Editing a helical minibinder against a Nocardia STAS domain-containing protein

The surface that the binder covered on its target, a STAS domain-containing protein from Nocardia, was made up of helices and a short connecting loop. It combined exposed leucines and valines with polar and charged side chains. The binder was a 64-residue miniprotein with three helices. All structures and binding outcomes described here were computed, not measured.

Target sequence: MQGPRRKGLDGMGQQWSGFEIATEARDTAVVVTAAGEVDMVTAVRLREALDAAQRTSGIPTVLDLSRIDFFDSSGLEVLVDLHHRARLRVVASAAVRRPLGVTGLDRVLDVYDDLAAALAG

Starting binder sequence: SKEYRATFLLILEINIKVRKANPDKSESEIRKIIKEKLRELKKEKKGNPSAEEAIDIFLDLLSE

Predicted complex (target, then binder):
Amino acid sequence: MQGPRRKGLDGMGQQWSGFEIATEARDTAVVVTAAGEVDMVTAVRLREALDAAQRTSGIPTVLDLSRIDFFDSSGLEVLVDLHHRARLRVVASAAVRRPLGVTGLDRVLDVYDDLAAALAG
Amino acid sequence: SKEYRATFLLILEINIKVRKANPDKSESEIRKIIKEKLRELKKEKKGNPSAEEAIDIFLDLLSE
Repeated sequence: MQGPRRKGLDGMGQQWSGFEIATEARDTAVVVTAAGEVDMVTAVRLREALDAAQRTSGIPTVLDLSRIDFFDSSGLEVLVDLHHRARLRVVASAAVRRPLGVTGLDRVLDVYDDLAAALAG
Repeated sequence: SKEYRATFLLILEINIKVRKANPDKSESEIRKIIKEKLRELKKEKKGNPSAEEAIDIFLDLLSE
């Protein structure tokens, strides 16, 4: 039973932090940064941001997923599609590397340990 | 499309199964096995443009 001041099971319902995505155009790359969880719903937002970033011709797109805590087959589909369209450099957290490793996609995509490495690419 | 996503998932399953079954093979050998299975799948999906597209994307990726 919830009391007036008990904020659900997590106690912080009003300050729920969800999926976040930001794009920064730099001199040598467009950097798309995402945090939170990638699933069937949020993968749509990820695809839209990468579509927009890839419209900047002549420089690479770097996708920073280092702050992603969950990543499923919907996320894998986005990575494959966008990489095939125009090469994509991906910075992967443990949550992202795990499904990449199981599927072997870490051997076919351009995956990096940190943003500095991806930018140097 | 539903056909694209369904085919994508089949391809992921093929990748997983081949790699699990062949832990001691080189990446080159594994890719050959996977590509052969994808060519077979493409024959089964002939006439389905969305399925063929998903397969072609992976054939391209595995050929890098």

The binder's first helix laid Tyr4, Arg5 and Phe8 against the target's Ser73 to Asp81 stretch, and Leu12, Ile16 and Arg19 along the target's Val102 to Gly104. Glu27 and Arg31, on the second helix, met the target's Arg107. On the third helix, Ile57, Phe58 and Asp60 faced the target's Val80 and His84. Each variant was made from the running best, initially the starting design, and compared with it.

The first variant changed arginine 19 to leucine and was predicted to bind far worse. The binder's Arg19 had rested against the target's loop residue Gly104, close to the like charge of the target's Arg107. Leucine removed that potential repulsion, yet the binder could no longer be placed with confidence. The long, polar arginine probably offered more at this loop than its charge cost.

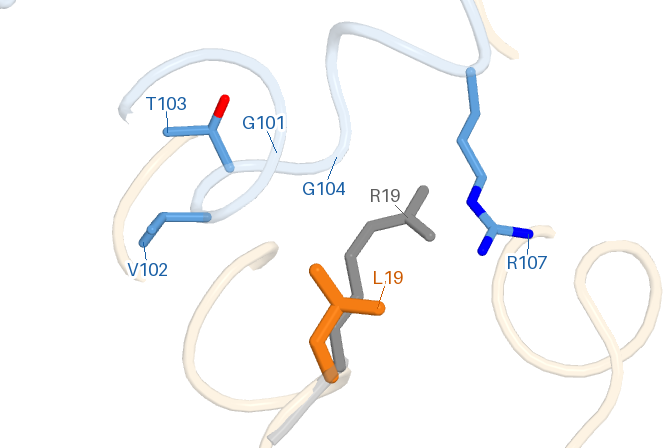
Arginine 19 to leucine, overlaid on the earlier design's pose near the target's Gly104 and Arg107, with the old side chain gray, the new one orange and target residues blue. These views use one predicted model apiece and draw its polar contacts as dashes; the discussion ignores those that don't recur across predictions.

Changing leucine 61 to methionine was predicted to be harmless but brought no gain, so leucine stayed. Leu61 had only grazed the target's Val80, His83 and Val108, whereas methionine packed against both valines. The binder's Asp60 lost its hydrogen bond to the target's His84, however, which may have offset the added packing.

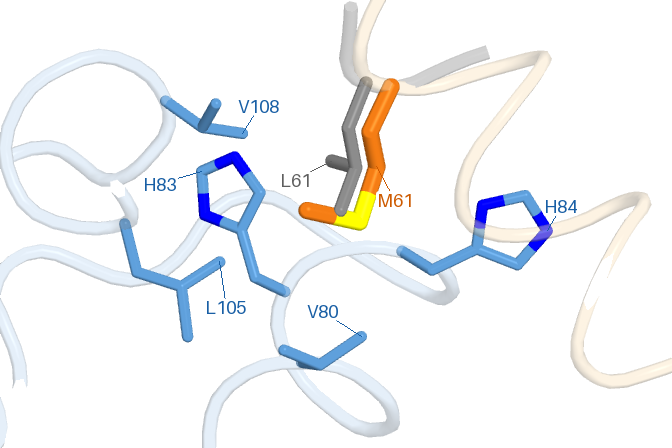
Leucine 61 to methionine, with the target's Val80, His83, His84 and Val108.

With leucine 9 changed to serine and leucine 12 to asparagine, the modelled interaction got much weaker. Position 9 lost its faint contact with the target's Ser73. Leu12 had packed on the target's Thr103, but asparagine only brushed that residue, Ser73 and Leu76. Lost hydrophobic packing was a plausible cause, although the two edits could not be judged separately.

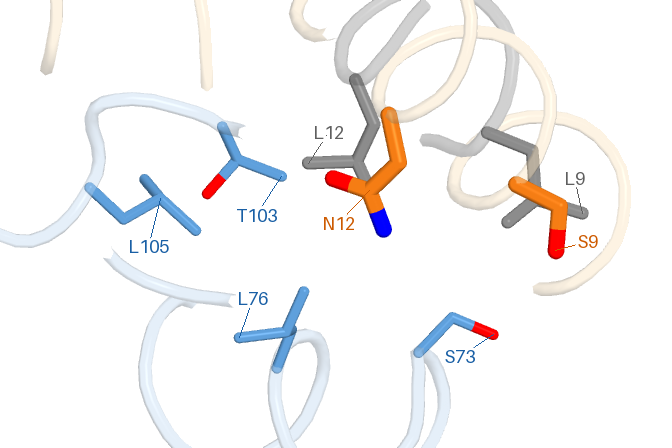
Leucine 9 to serine and leucine 12 to asparagine, with the target's Ser73, Leu76 and Thr103.

The edit of isoleucine 57 to histidine was predicted to be very harmful. Like isoleucine, histidine lay against the target's His84, and it added a hydrogen bond to the target's Asp81. The binder's Glu64 also gained one to the target's His83. These contacts did not explain the decline, a reminder that extra hydrogen bonds need not make a better design.

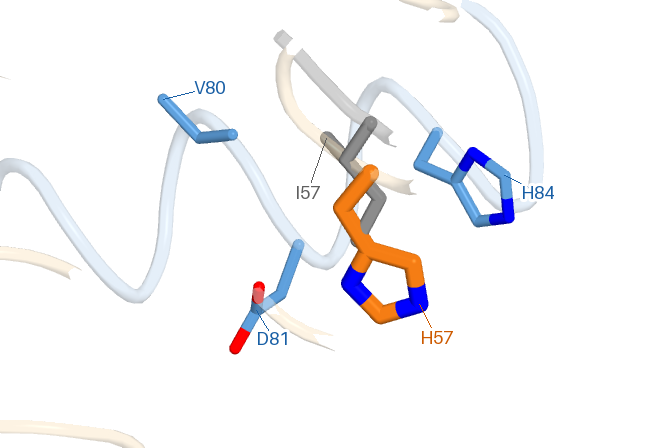
Isoleucine 57 to histidine, with the target's Val80, Asp81 and His84.

A variant combining arginine 19 to glutamine with isoleucine 57 to phenylalanine was far less likely to bind, by the model. The original residues had lain against the target's Gly104 and His84, respectively, but the variant had no reliable binding position. Either edit could have been responsible.

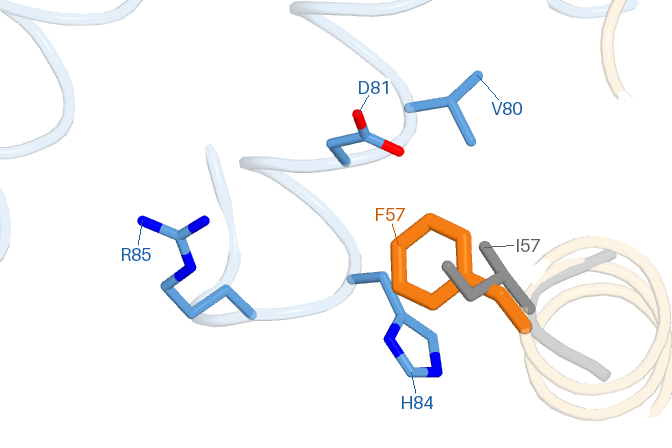
Isoleucine 57 to phenylalanine, overlaid on the earlier design's pose near the target's Val80, Asp81 and His84.

Changing tyrosine 4 to threonine and arginine 19 to histidine was predicted to impair binding severely, and again the binder's placement was uncertain. Tyr4 had packed on the target's Glu77 and Asp81 and hydrogen bonded to the latter. The much shorter threonine was unlikely to do both jobs, but the loss of Arg19 might have been enough by itself.

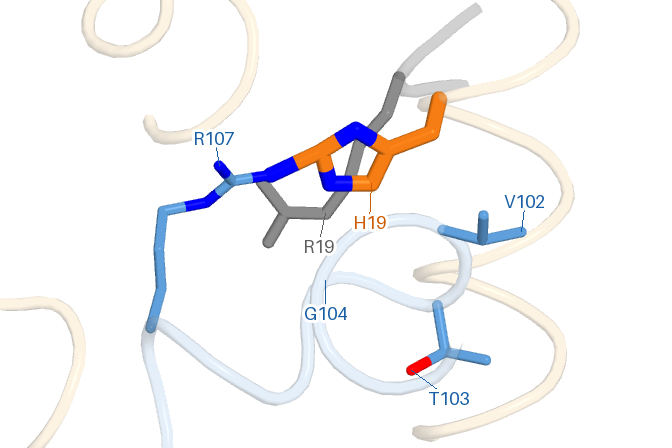
Arginine 19 to histidine, with the target's Thr103, Gly104 and Arg107.

When arginine 5 was changed to asparagine, the binder was predicted to bind much worse. Arg5 had formed a salt bridge with the target's Glu77 and hydrogen bonds to its Ser73 and Ser74. Asparagine, apparently too short, kept no lasting contact with the target. The neighboring Tyr4 also lost its hold on the target's Asp81.

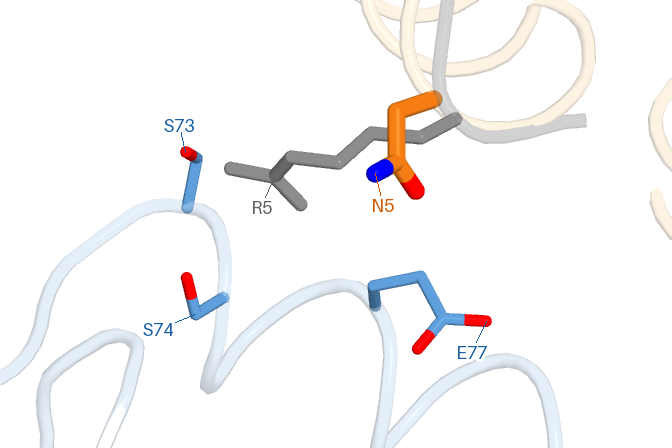
Arginine 5 to asparagine, with the target's Ser73, Ser74 and Glu77.

Changing arginine 5 to histidine was predicted to improve binding, and this variant became the running best. Histidine gave up the salt bridge and the bonds to the target's serines but, unlike asparagine, hydrogen bonded to the target's Glu77. Reaching that carboxylate thus seemed to matter more than carrying a full positive charge. The contacts alone did not show why histidine surpassed arginine, though a less flexible side chain generally costs less to hold in place.

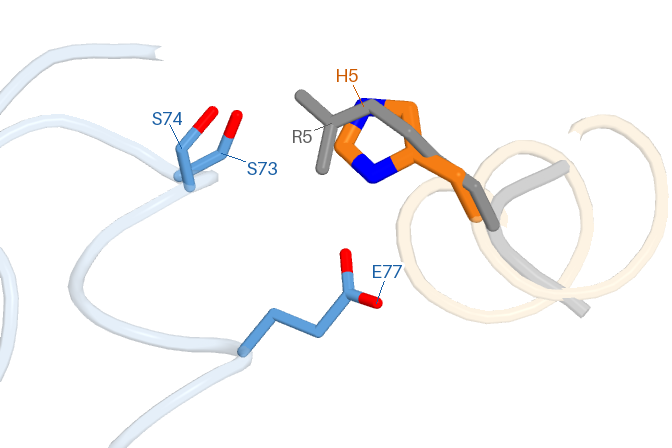
Arginine 5 to histidine, with the target's Ser73, Ser74 and Glu77.

With His5 now in place, phenylalanine 8 to tyrosine together with leucine 9 to glutamine made the modelled interaction weaker. Phe8 had packed on the target's Leu76, Glu77 and Val80, and tyrosine lost the Leu76 contact. Gln9 gained a hydrogen bond to the target's Ser73, and the binder's Arg19 gained one to the backbone of the target's Thr103. A hydroxyl may have suited the largely hydrophobic site of Phe8 poorly, but that edit was not tested alone.

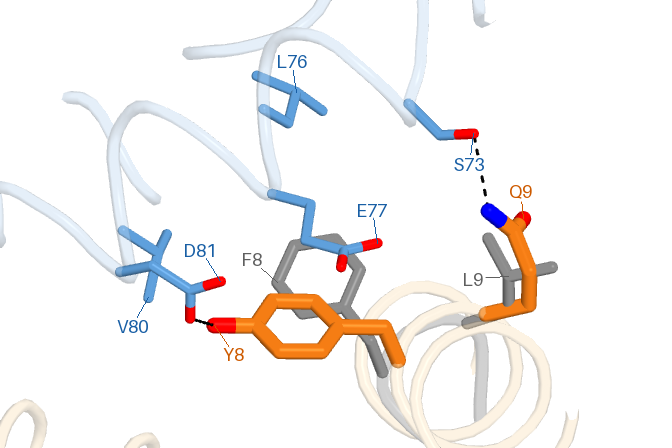
Phenylalanine 8 to tyrosine and leucine 9 to glutamine, with the target's Ser73, Leu76, Glu77 and Val80.

The edit of leucine 10 to glutamine was predicted to be harmful. Neither side chain made persistent contact with the target, so the interface offered no explanation. Leu10, on the first helix, may instead have supported the binder's own fold.

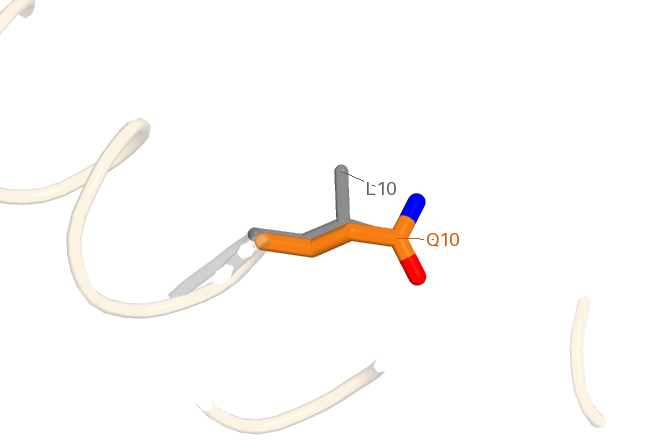
Leucine 10 to glutamine, with no target residue near enough to be drawn.

Pairing arginine 19 to tryptophan with isoleucine 57 to tyrosine gave a variant predicted to bind far worse. Trp19 packed on the target's Gly104 and Arg107, and Tyr57 retained the contact with the target's His84. The binder's Leu61, which packed on that histidine in the running best, no longer did so. The large rings may have disturbed the fit despite touching the target, and neither could be singled out.

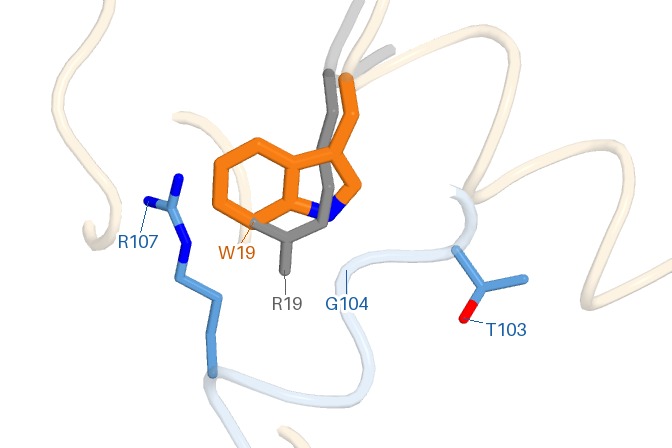
Arginine 19 to tryptophan, with the target's Thr103, Gly104 and Arg107.

Changing glutamate 27 to glutamine and isoleucine 57 to methionine left predicted binding about the same, and neither edit was kept. Gln27 still lay against the target's Arg107 but formed no salt bridge, and the binder's Arg19 was no longer close to that charge. Met57 packed on the target's Val80 as well as His84. Every variant with a ring at position 57 had fared badly, so this site appeared to prefer an aliphatic side chain.

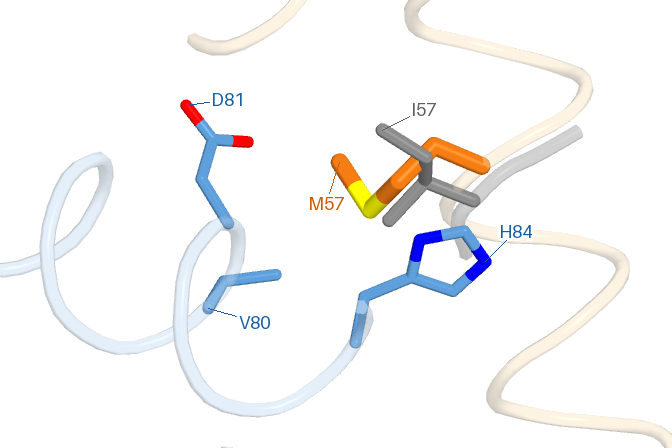
Isoleucine 57 to methionine, with the target's Val80, Asp81 and His84.

The combination of arginine 19 to glutamine and leucine 61 to tryptophan was predicted to be very harmful. Leu61 had fitted against the target's His84 and Val108, and Arg19 against its Gly104, but the variant found no dependable position on the target. Tryptophan may have been too bulky, although every variant lacking Arg19 had done poorly whatever else was changed.

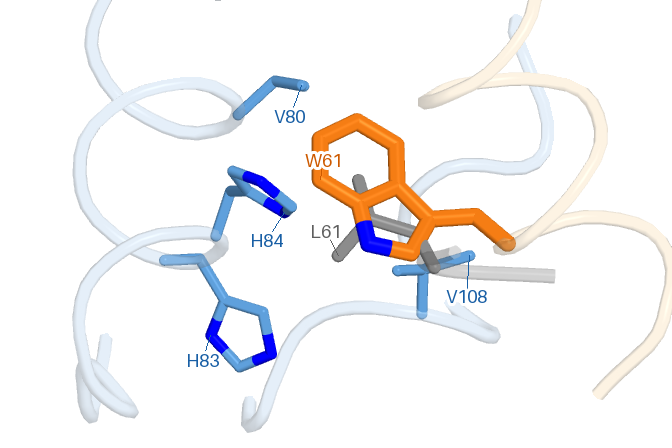
Leucine 61 to tryptophan, with the target's Val80, His83, His84 and Val108.

With asparagine 15 changed to methionine and phenylalanine 58 to methionine, the modelled interaction got stronger, and both edits entered the running best. Asn15 had only skimmed the target's Thr103, whereas Met15 packed on the target's Leu105. Met58 preserved the contacts that Phe58 made with the target's Val80 and Leu105. In addition, the binder's Leu12 settled against the target's Ser73, and Arg19 hydrogen bonded to the backbone of the target's Thr103. Flexible hydrophobic side chains may have enclosed Leu105 more closely, but the gain belonged to the pair.

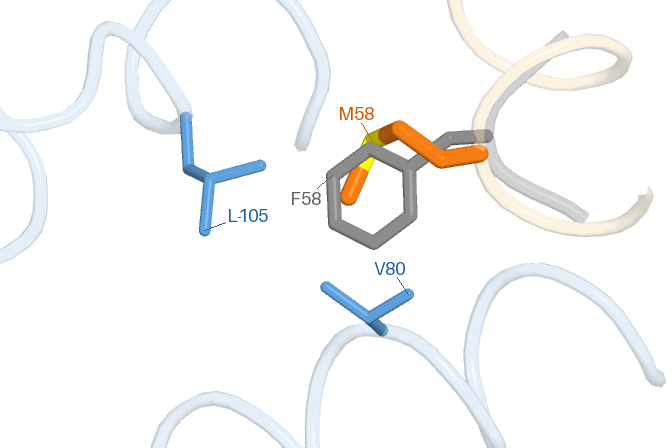
Phenylalanine 58 to methionine, with the target's Val80 and Leu105.

Changing leucine 9 to asparagine and glutamate 27 to tyrosine was predicted to be harmless, with no advantage that warranted keeping either. Asn9 hydrogen bonded to the target's Ser73, which leucine had scarcely reached. Tyr27 packed on the target's Arg107 without the salt bridge, and the binder's Arg31 lost its bond to that residue's backbone. The binder's Arg19 switched its backbone partner from the target's Thr103 to Gly101. Gains and losses may have balanced.

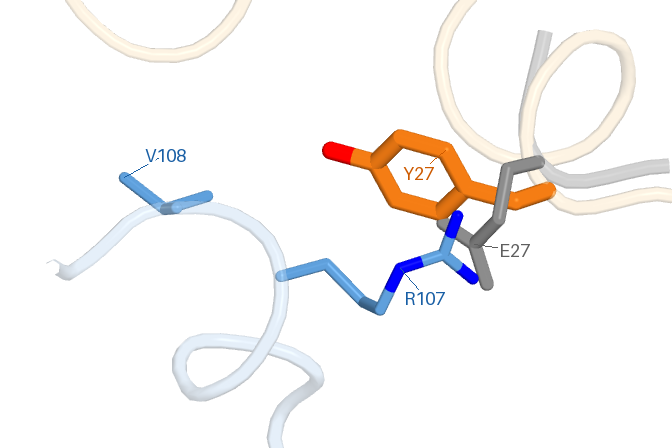
Glutamate 27 to tyrosine, with the target's Arg107 and Val108.

A variant changing arginine 31 to glutamine was about as likely to bind as the running best, by the model, and was set aside. Glutamine lost the hydrogen bond to the backbone of the target's Arg107 and only lightly touched that residue and Val108. The binder's Arg19 also no longer sat near the charge of Arg107. The backbone bond therefore appeared dispensable.

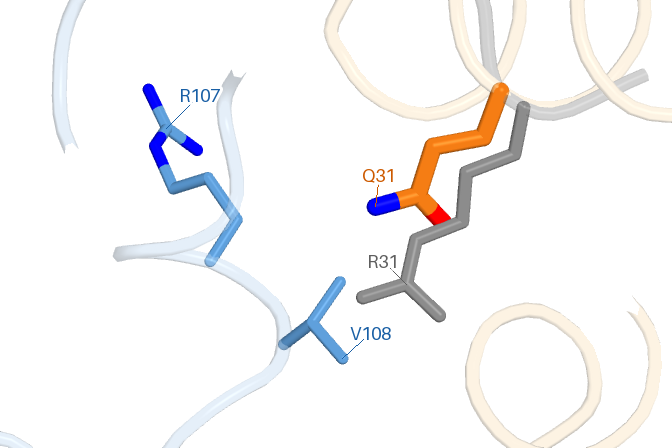
Arginine 31 to glutamine, with the target's Arg107 and Val108.

Phenylalanine 8 to tyrosine, this time with glutamate 27 to arginine, was predicted to impair binding greatly. Tyr8 kept the packing on the target's Leu76, Glu77 and Val80 and added a hydrogen bond to the backbone of Leu76. Arg27 replaced the salt bridge to the target's Arg107 with a like charge. Since variants with neutral residues at position 27 had been tolerated, repulsion was a plausible cause, though tyrosine could also have contributed.

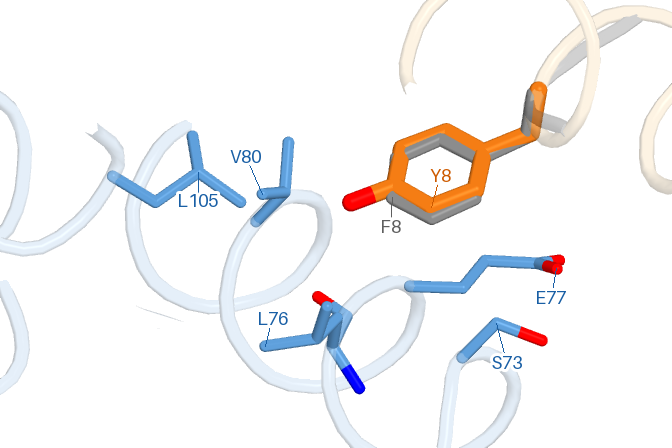
Phenylalanine 8 to tyrosine, with the target's Leu76, Glu77 and Val80.

After phenylalanine 8 alone was changed to tryptophan, the binder was predicted to bind worse. Tryptophan retained the packing on the target's Leu76, Glu77 and Val80 and hydrogen bonded to the backbone of its Ser73. The contacts did not account for the loss. Together with the tyrosine variants, it suggested that the site preferred the smaller, wholly nonpolar phenyl ring.

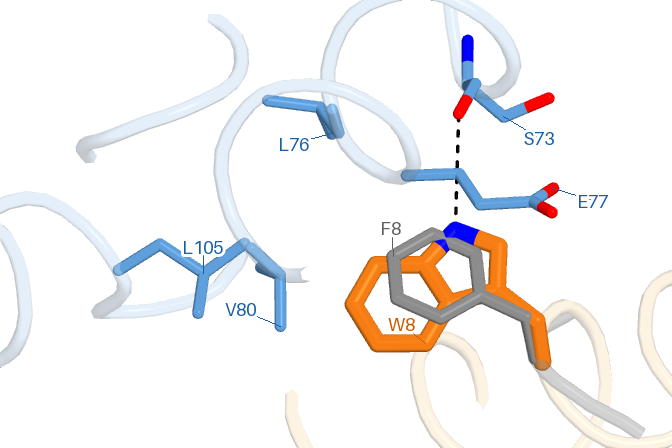
Phenylalanine 8 to tryptophan, with the target's Ser73, Leu76, Glu77 and Val80.

The best design overall carried arginine 5 to histidine, asparagine 15 to methionine and phenylalanine 58 to methionine. It was predicted to bind far better than the starting design, and its interface was modelled with confidence.

Final binder sequence: SKEYHATFLLILEIMIKVRKANPDKSESEIRKIIKEKLRELKKEKKGNPSAEEAIDIMLDLLSE

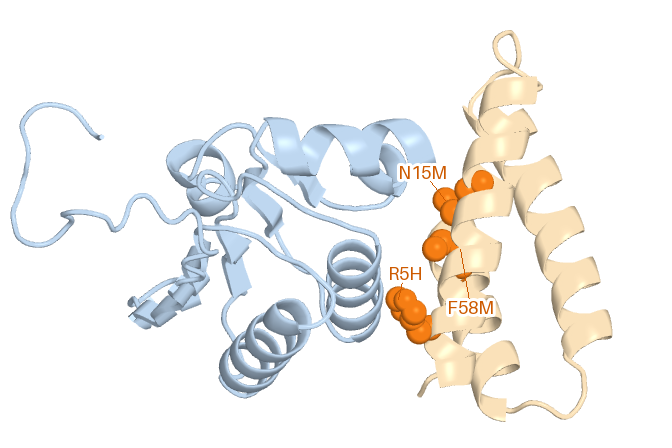
The whole final complex, with the target pale blue, the binder pale orange and side chains that differ from the start as orange spheres.

For this target, the predictions favored a hydrophobic center, with the binder's Phe8 on the target's Leu76 and Val80, Leu12 and Ile16 near the target's Thr103, and methionines at binder positions 15 and 58 against the target's Leu105. Aliphatic side chains suited binder positions 57 and 61, beside the target's His84. At the edges, the favored design had Tyr4 bonded to the target's Asp81, a histidine at position 5 reaching the target's Glu77, and arginine at position 19 along the target's Gly104 loop. Binder positions 9 and 31 appeared more forgiving, and position 27 accepted an acidic or neutral residue.

The predictions argued against replacing the binder's Arg19, using asparagine at position 5, enlarging Phe8, putting a ring at position 57, or making Leu10 polar. On the less certain evidence of paired edits, they also disfavored a polar residue at position 12, tryptophan at position 61, and a positive charge at position 27 facing the target's Arg107.